Target, a DUF4240 domain-containing protein from Pseudomonadota: MRKDKITIEDIDTFDDYKMEYVWERTKLDMESRDGWLYLGADASNPSFAKLGLTMGDLISRSYSSGNPNYYLFCAFKCRHDISLNELKIVENNILNRLEDLYRYSDGSTKRMRFYESRILSECFCDVNFIGFFQDLHYEIYENYRSYFVISGMDDGFGGTNGEFVDCLFSSTLSDPHFYRKMIIQY

Starting design, a 66-residue minibinder: LNRHGRLNPDEATIASAAFALELTKILFKQAGRSTKYAEEAISRLTKAKTAREARRIVREFLRQVQ

Computed backbone of the complex, before any changes:
């Protein structure tokens, strides 16, 4: 007889152990009631990007019932003391800036419109996703850093070398630091 | 990175390839297929230094999953 609580040795694989440990930390951040400005991706369309805002459950924003290929690539952490109304203004300004940066050669925007209403959405088509990720971060860092949590890279001497807007990367990414290095500002 | 985090052409190619394989990994997982080769390729891409190396890694991946 022996029916004990699950231990590290009861986990079938080492990957499951590492995943459980990483998942618990990620789960706490995703259940946070802080504000998040998130960047979504479509696994079936590498040229798609979506910008979104939430003041709560990041987990519920990490999937879409209408698009099973949708997932959150990352989420930038807003400061605790910033109101939803302030964040909506910031998001709108960032969307307007990205709309201006992402255009076809004829000048028309890559920011998608809803079919029926023709209202501009939070979605972009035909973009280079990595470039969009970097441009989004750069806009936040340069023009809206006071609304976000800023993190520094450890220089190994108790100080920092380089800054970036604090963000949570999708747990599906094999190496989130590979992408984080792309946004560090020195 | 240079110029406030901008990628040179080799870095941009490597990053785009790594991202594309992350997406492929998700699609394989949804289809119930092994993600082993995608994960191995991503690991090699994150250590790559040139666009030529990145293209070779992707071609090898595509042959492995045929």
């Amino acid at each position: 007889m022996r029916k004990d609580k699950i231990t590290i040795e009861d986990i079938d694989t080492f990957d499951d152990y590492k995943m459980e440990y990483v998942w618990e930390r990620t789960k706490l951040d995703m259940e946070s009631r802080d504000g998040w400005l998130y960047l979504g991706a479509d696994a079936s369309n590498p040229s798609f990007a979506k910008l979104g805002l939430t003041m709560g459950d990041l987990i519920s924003r990490s999937y879409s019932s209408g698009n099973p290929n949708y997932y959150l690539f990352c989420a930038f952490k807003c400061r605790h003391d910033i109101s939803l109304n302030e964040l909506k203004i910031v998001e709108n300004n960032i969307l307007n800036r990205l709309e201006d940066l992402y255009r076809y050669s004829d000048g028309s925007t890559k920011r998608m419109r809803f079919y029926e209403s023709r209202i501009l959405s939070e979605c972009f088509c035909d973009v280079n996703f990595i470039g969009f990720f970097q441009d989004l971060h750069y806009e936040i860092y340069e023009n809206y850093r006071s609304y976000f949590v800023i993190s520094g890279m450890d220089d190994g001497f108790g100080g920092t070398n380089g800054e970036f807007v604090d963000c949570l990367f999708s747990s599906t990414l094999s190496d989130p630091h590979f992408y984080r290095k792309m946004i560090i500002q020195y | 990175l240079n110029r406030h985090g901008r990628l040179n052409p080799d870095e941009a190619t490597i990053a785009s390839a790594a991202f594309a394989l992350e997406l492929t990994k998700i699609l394989f997982k949804q289809a119930g297929r092994s993600t082993k080769y995608a994960e191995e390729a991503i690991s090699r891409l994150t250590k790559a230094k040139t666009a030529r190396e990145a293209r070779r890694i992707v071609r090898e991946f595509l042959r492995q999953v045929q």

The binder's first helix lay across a largely nonpolar target surface that included F129, I130, F178, Y179 and M182, and ran on past target A43, P46, Y71 and the loop from T172 to D175. The binder's N-terminal loop reached target Q134 and Q185, while its second helix touched target F178. All structures and changes in binding described here were computed, not measured. Each mutant was compared with the baseline, the best design up to that point.

## Mutant 1

The variant with N8→T, S16→N and L23→I, modelled with the target, was seemingly a weaker binder. Position 8 made no steady contact either way, and N16 gained a hydrogen bond to target N128. In the first helix, I23 kept leucine's packing on target A43 and P46 but missed Y71, and binder L7 lost target M182. These losses may have outweighed the new bond. The starting design remained the baseline.

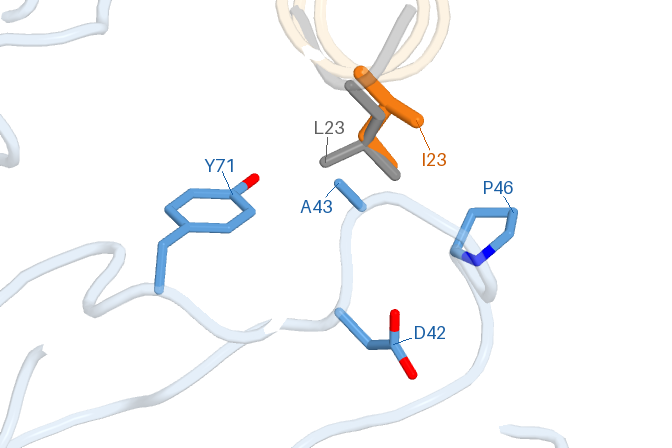
L23→I beside target A43, P46 and Y71, with the old side chain gray, the new one orange and target residues blue. In every panel, a dashed line is a polar contact in that particular model; the text goes by what most predictions agree on, which may be fewer bonds.

## Mutant 2

When A18→V and E22→D were put into the first helix, predicted affinity rose. The larger valine reached target Y179 as well as F178. Aspartate kept glutamate's contacts with target L173 and the S174 backbone and added a hydrogen bond to Y179. Both thus engaged the same tyrosine, and either may have helped. The pair entered the baseline.

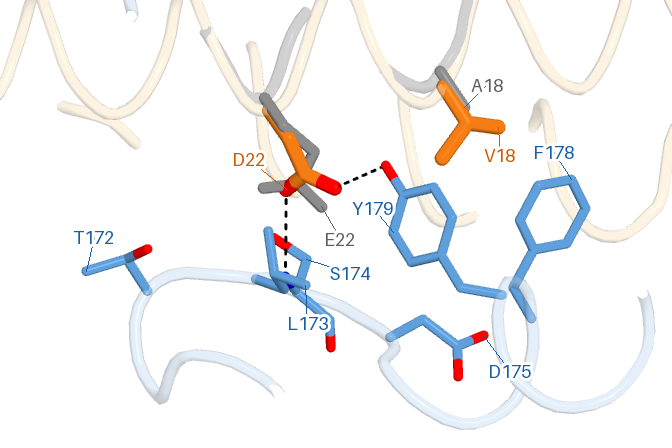
E22→D and A18→V with target L173, S174, F178 and Y179.

## Mutant 3

Swapped into the baseline, I14→A, A15→S and K25→D severely impaired predicted binding, leaving no reliable model of the complex. Binder I14 had rested on target F178, A15 on I130, F178 and M182, and K25 had hydrogen-bonded to S174 and the T172 backbone. Lost nonpolar surface or a reversed charge could each have contributed.

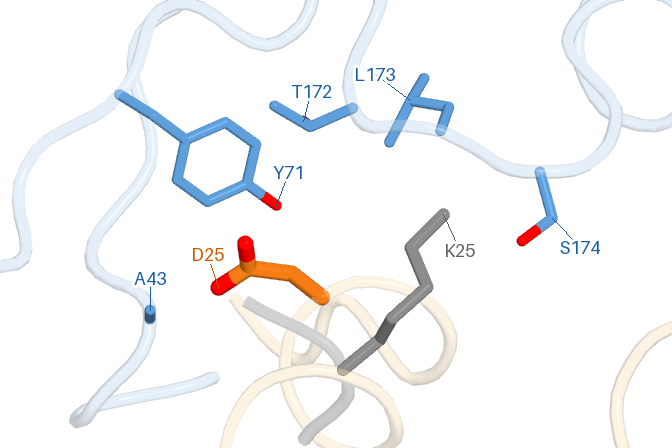
K25→D, laid onto the earlier pose, near target T172, L173 and S174.

## Mutant 4

The T46→K variant appeared in the model to be a much weaker binder. In the second helix, threonine had touched target D175 and F178. Lysine formed a salt bridge with D175 but left F178, and binder I14, A15 and V18 each lost a packing partner. An exposed ion pair was probably poor compensation for a loosened hydrophobic patch.

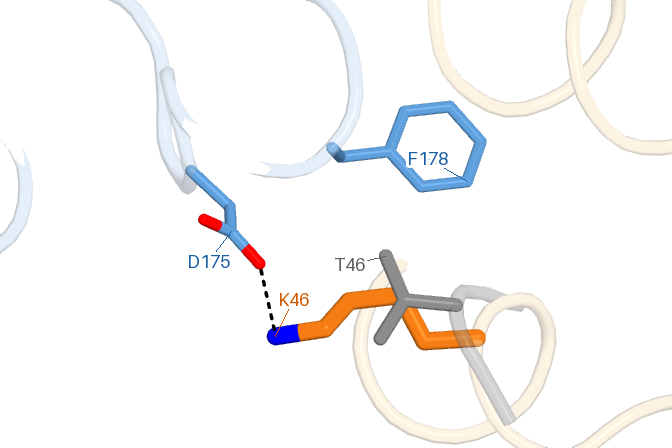
T46→K beside target D175 and F178.

## Mutant 5

With D22→E, E39→G and T46→R in the binder, predicted affinity fell sharply, and the binding mode became uncertain. The replacements gave up the aspartate bonded to target Y179, put flexible glycine in the second helix, and again placed a long, positive side chain near target F178. The last echoed T46→K, though it was not tested alone.

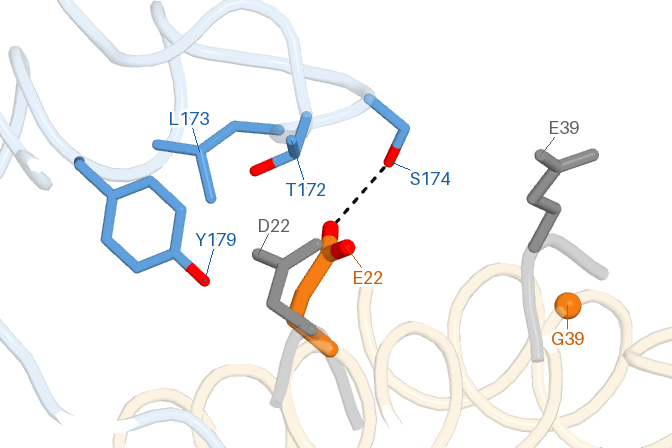
D22→E and E39→G with target T172, L173, S174 and Y179.

## Mutant 6

Introducing R3→Q, A15→D and K25→S greatly impaired predicted binding, and no dependable pose emerged. Binder R3 had formed a salt bridge with target D135, and K25 had held the target loop at T172 and S174. Aspartate at 15 would also face hydrophobic target residues, where burying a charge is generally costly.

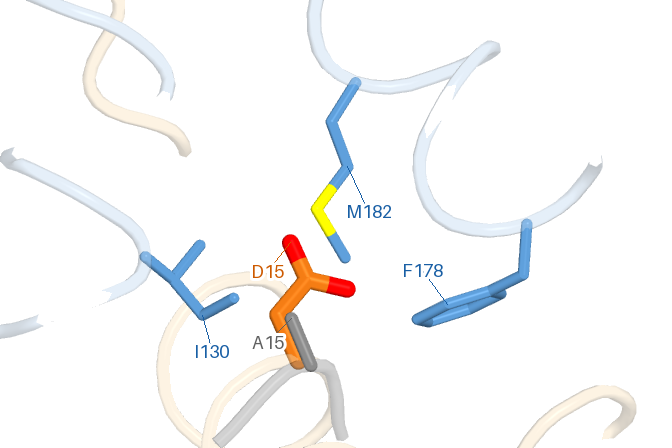
A15→D with target I130, F178 and M182.

## Mutant 7

Modelled with the target, the L7→I variant seemed a weaker binder. In the N-terminal loop, leucine had only grazed target I130, Q134 and M182, and isoleucine grazed just Q134. Such faint contacts hardly explained the result.

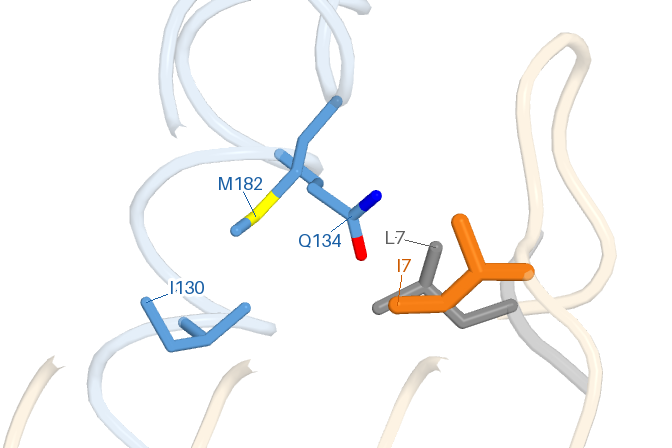
L7→I near target I130, Q134 and M182.

## Mutant 8

When L23→Y and L27→I were made together, predicted affinity dropped steeply. Tyrosine traded contact with target Y71 for S44, while I27 almost withdrew from target A43 and S44. Binder Q30 also lost its hydrogen bond to the target P68 backbone. This end of the first helix may have accommodated the new shapes poorly.

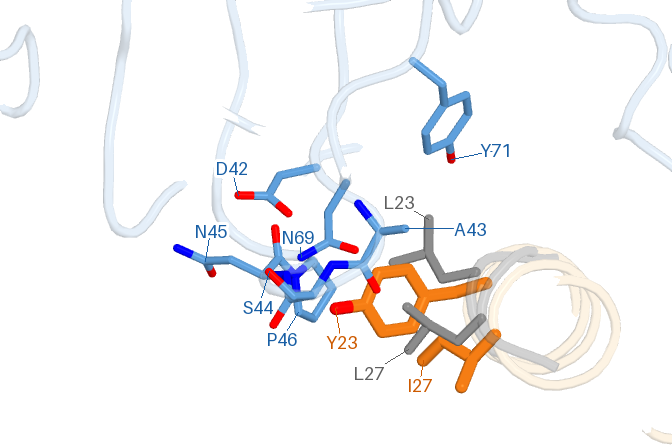
L23→Y and L27→I with target A43, S44, P46 and Y71.

## Mutant 9

Placed in the baseline, G5→N, S16→N and I26→F boosted predicted binding. Glycine had barely met the target, whereas N5 hydrogen-bonded through its backbone to target Q134, bonded to the backbones of M182 and I184, and packed on M182. N16 bonded to target N128. The broad ring of F26 added target N69 to isoleucine's partners, A43, Y71 and T172. All three were carried forward, their separate contributions unresolved.

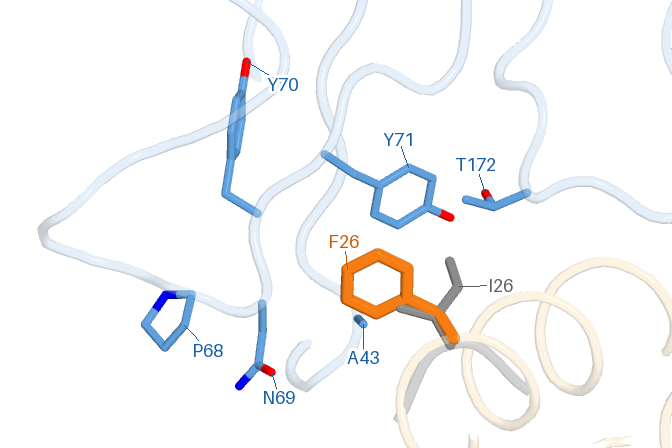
I26→F with target A43, N69, Y71 and T172.

## Mutant 10

The variant carrying A15→Q and E39→T was predicted to be a far weaker binder and could not be placed reliably. Binder E39 had scarcely reached target S174, whereas A15 sat against I130, F178 and M182. A long polar side chain in that tight, nonpolar spot was the likelier cause.

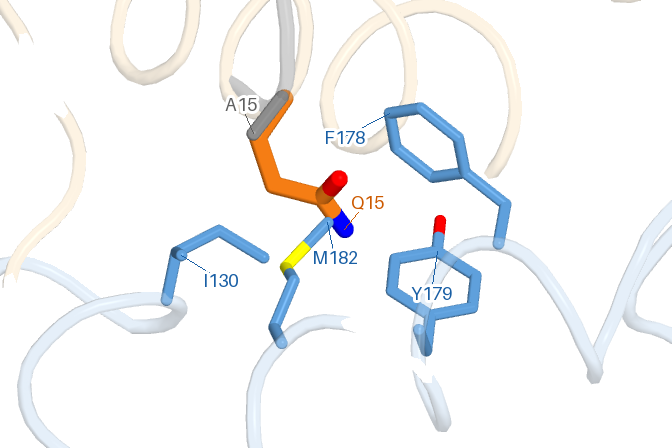
A15→Q, laid onto the earlier pose, with target I130, F178 and M182.

## Mutant 11

When L23→N was put into the binder, predicted affinity rose. Leucine had packed on target A43, P46 and Y71. Asparagine kept A43, gave up P46 and hydrogen-bonded to Y71, while binder L27 gained contact with target S44. A compact amide able to bond with the tyrosine apparently suited this position better than hydrocarbon bulk. N23 joined the baseline.

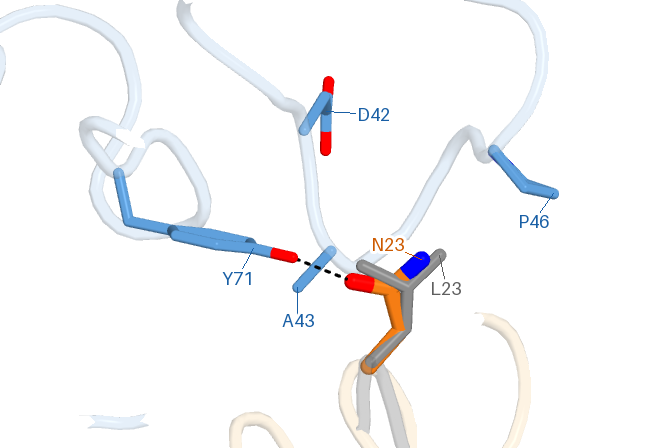
L23→N with target A43, P46 and Y71.

## Mutant 12

Swapped into the baseline, N2→V, L7→W and K25→L impaired predicted binding. Position 2 had little contact to lose. Tryptophan packed on target I130, Q134 and M182, but binder N5 lost its hold on the latter two, suggesting competition within the loop. L25 could not reproduce lysine's hydrogen bonds to target T172 and S174.

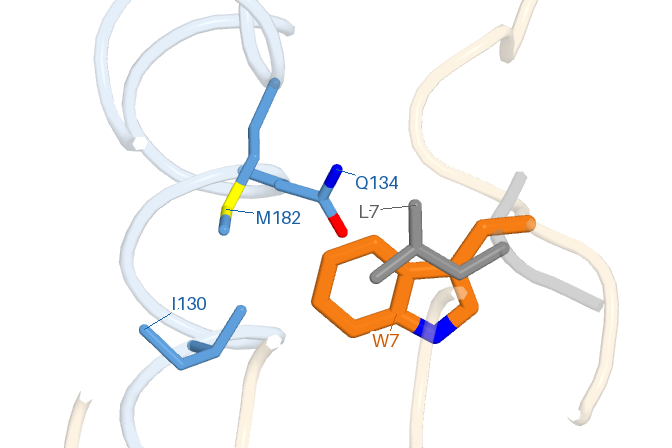
L7→W with target I130, Q134 and M182.

## Mutant 13

The L7→N, D22→T and F26→L variant was, in the model, seemingly a much weaker binder. N7 only brushed target Q134, and binder N5 lost target M182 and I183. T22 still bonded to target Y179 but released L173 and S174, while L26 lost target A43 and N69. A new salt bridge from binder R6 to target D135 evidently did not offset these scattered losses.

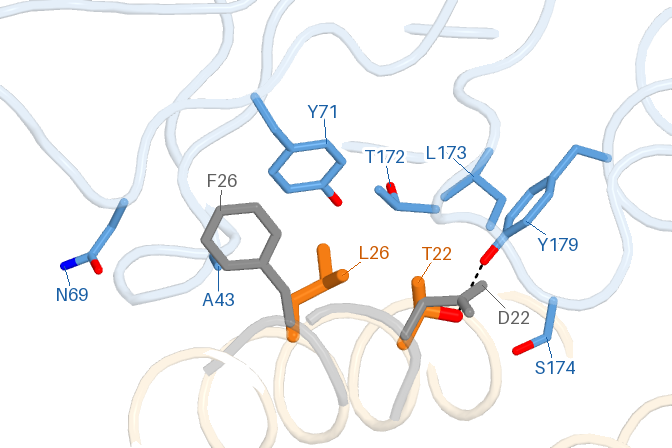
F26→L and D22→T with target A43, N69, Y71, L173, S174 and Y179.

## Mutant 14

With F26→L alone in the binder, predicted affinity held about level. Leucine lost target N69 but retained A43, Y71 and T172, so an aromatic ring seemed dispensable. The preceding mutant's decline therefore probably involved position 7 or 22. The baseline kept F26.

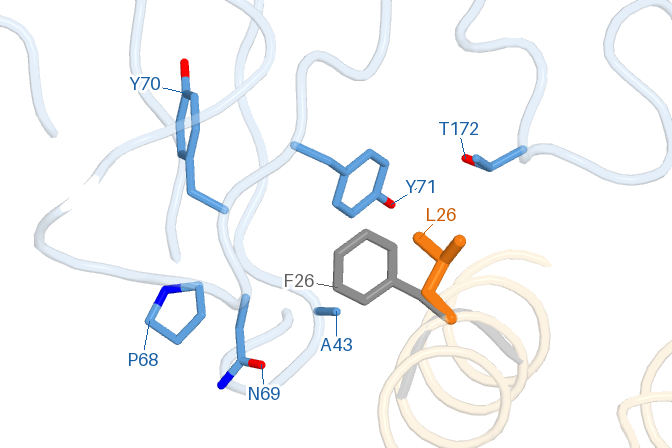
F26→L with target A43, N69, Y71 and T172.

## Mutant 15

Introduced into the baseline, N16→A left predicted binding essentially unaltered. Alanine had no steady target contact, so the hydrogen bond to target N128 was apparently worth little, perhaps because water could replace it. N16 stayed. With position 26 also tolerant, G5→N became the likeliest source of the gain in mutant 9, though it was never isolated.

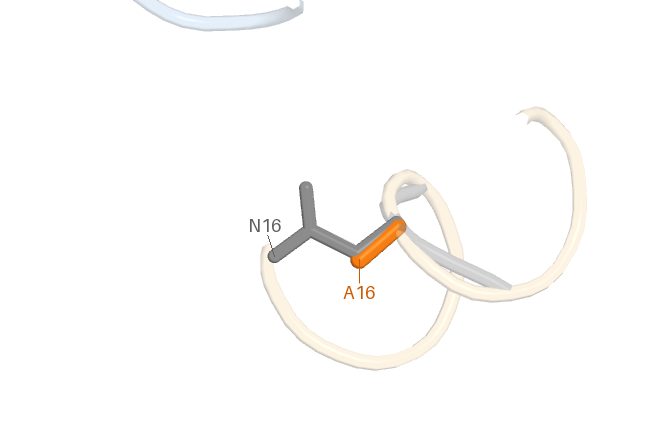
N16→A, with the old binder laid onto the new pose and no target residue close enough to be drawn.

## Mutant 16

The variant with L1→I, L7→M and N23→I was modelled as a far weaker binder. I1 lost target L101, while M7 packed on target I130 and Q134. I23 could not hydrogen-bond to target Y71, and binder F26, a helical turn away, lost target A43, N69 and Y71. As in mutant 1, isoleucine at 23 coincided with poorer contact to that tyrosine.

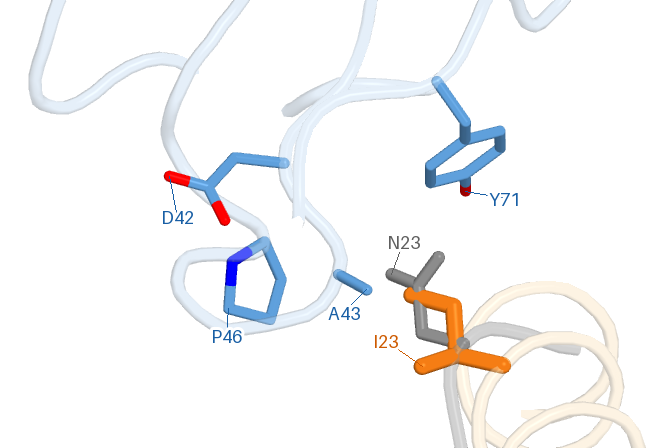
N23→I with target A43, P46 and Y71.

## Mutant 17

When A15→Y, V18→I and F26→T were put into the first helix, predicted affinity fell heavily. The binder shifted on the target: position 15 lost target I130, position 18 lost Y179, and the small T26 retained only A43. Binder N5 also left target M182 and I183. Tyrosine may have wedged the helix away where alanine had let it lie close.

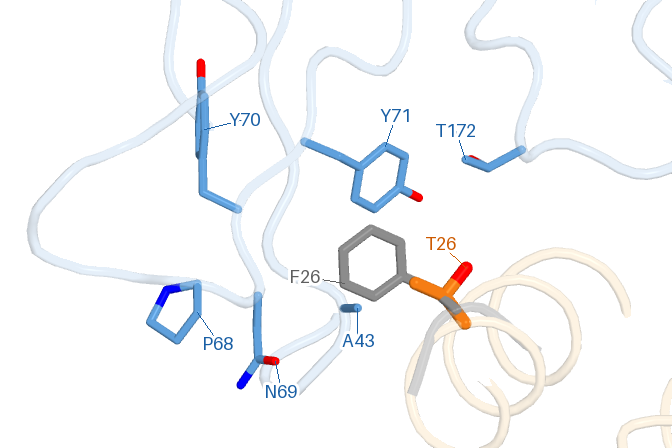
F26→T with target A43, N69, Y71 and T172.

## The resulting design

The best design overall was mutant 11: LNRHNRLNPDEATIANAVFALDNTKFLFKQAGRSTKYAEEAISRLTKAKTAREARRIVREFLRQVQ

It carried G5→N, S16→N, A18→V, E22→D, L23→N and I26→F. Its modelled interface was confident, and it was predicted to bind far better than the starting design.

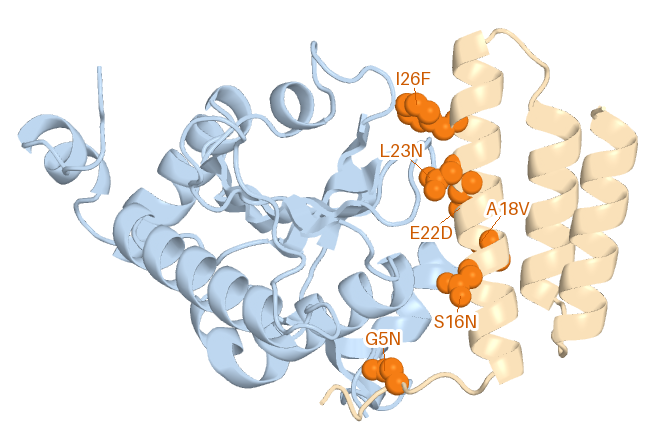
The final complex, with the target pale blue, the binder pale orange and side chains that differ from the start as orange spheres.

## What the target wants from a binder

The predictions favored a closely fitting nonpolar helix face, with binder I14, A15 and V18 against target F178 and its neighbors. Binder F19, never replaced, packed on target P46, F73, F129 and I130. Position 15 appeared to need a very small nonpolar residue: every mutant with a polar or larger one fared far worse, although each carried other replacements. Threonine suited binder position 46, where long, positive side chains were best avoided.

Around this core, the models favored well-placed polar groups on the binder: N5 against the target backbone at M182 and I184, D22 between target S174 and Y179, and K25 at target T172 and S174. The clearest single gain came from N23, bonded to target Y71, whereas isoleucine or tyrosine at 23 appeared only in poorer mutants. Binder position 26 accepted phenylalanine or leucine, position 16 accepted asparagine or alanine, and no mutant that replaced L7 improved on the baseline. Added bulk or a new salt bridge was not favored when it came at the expense of existing contacts.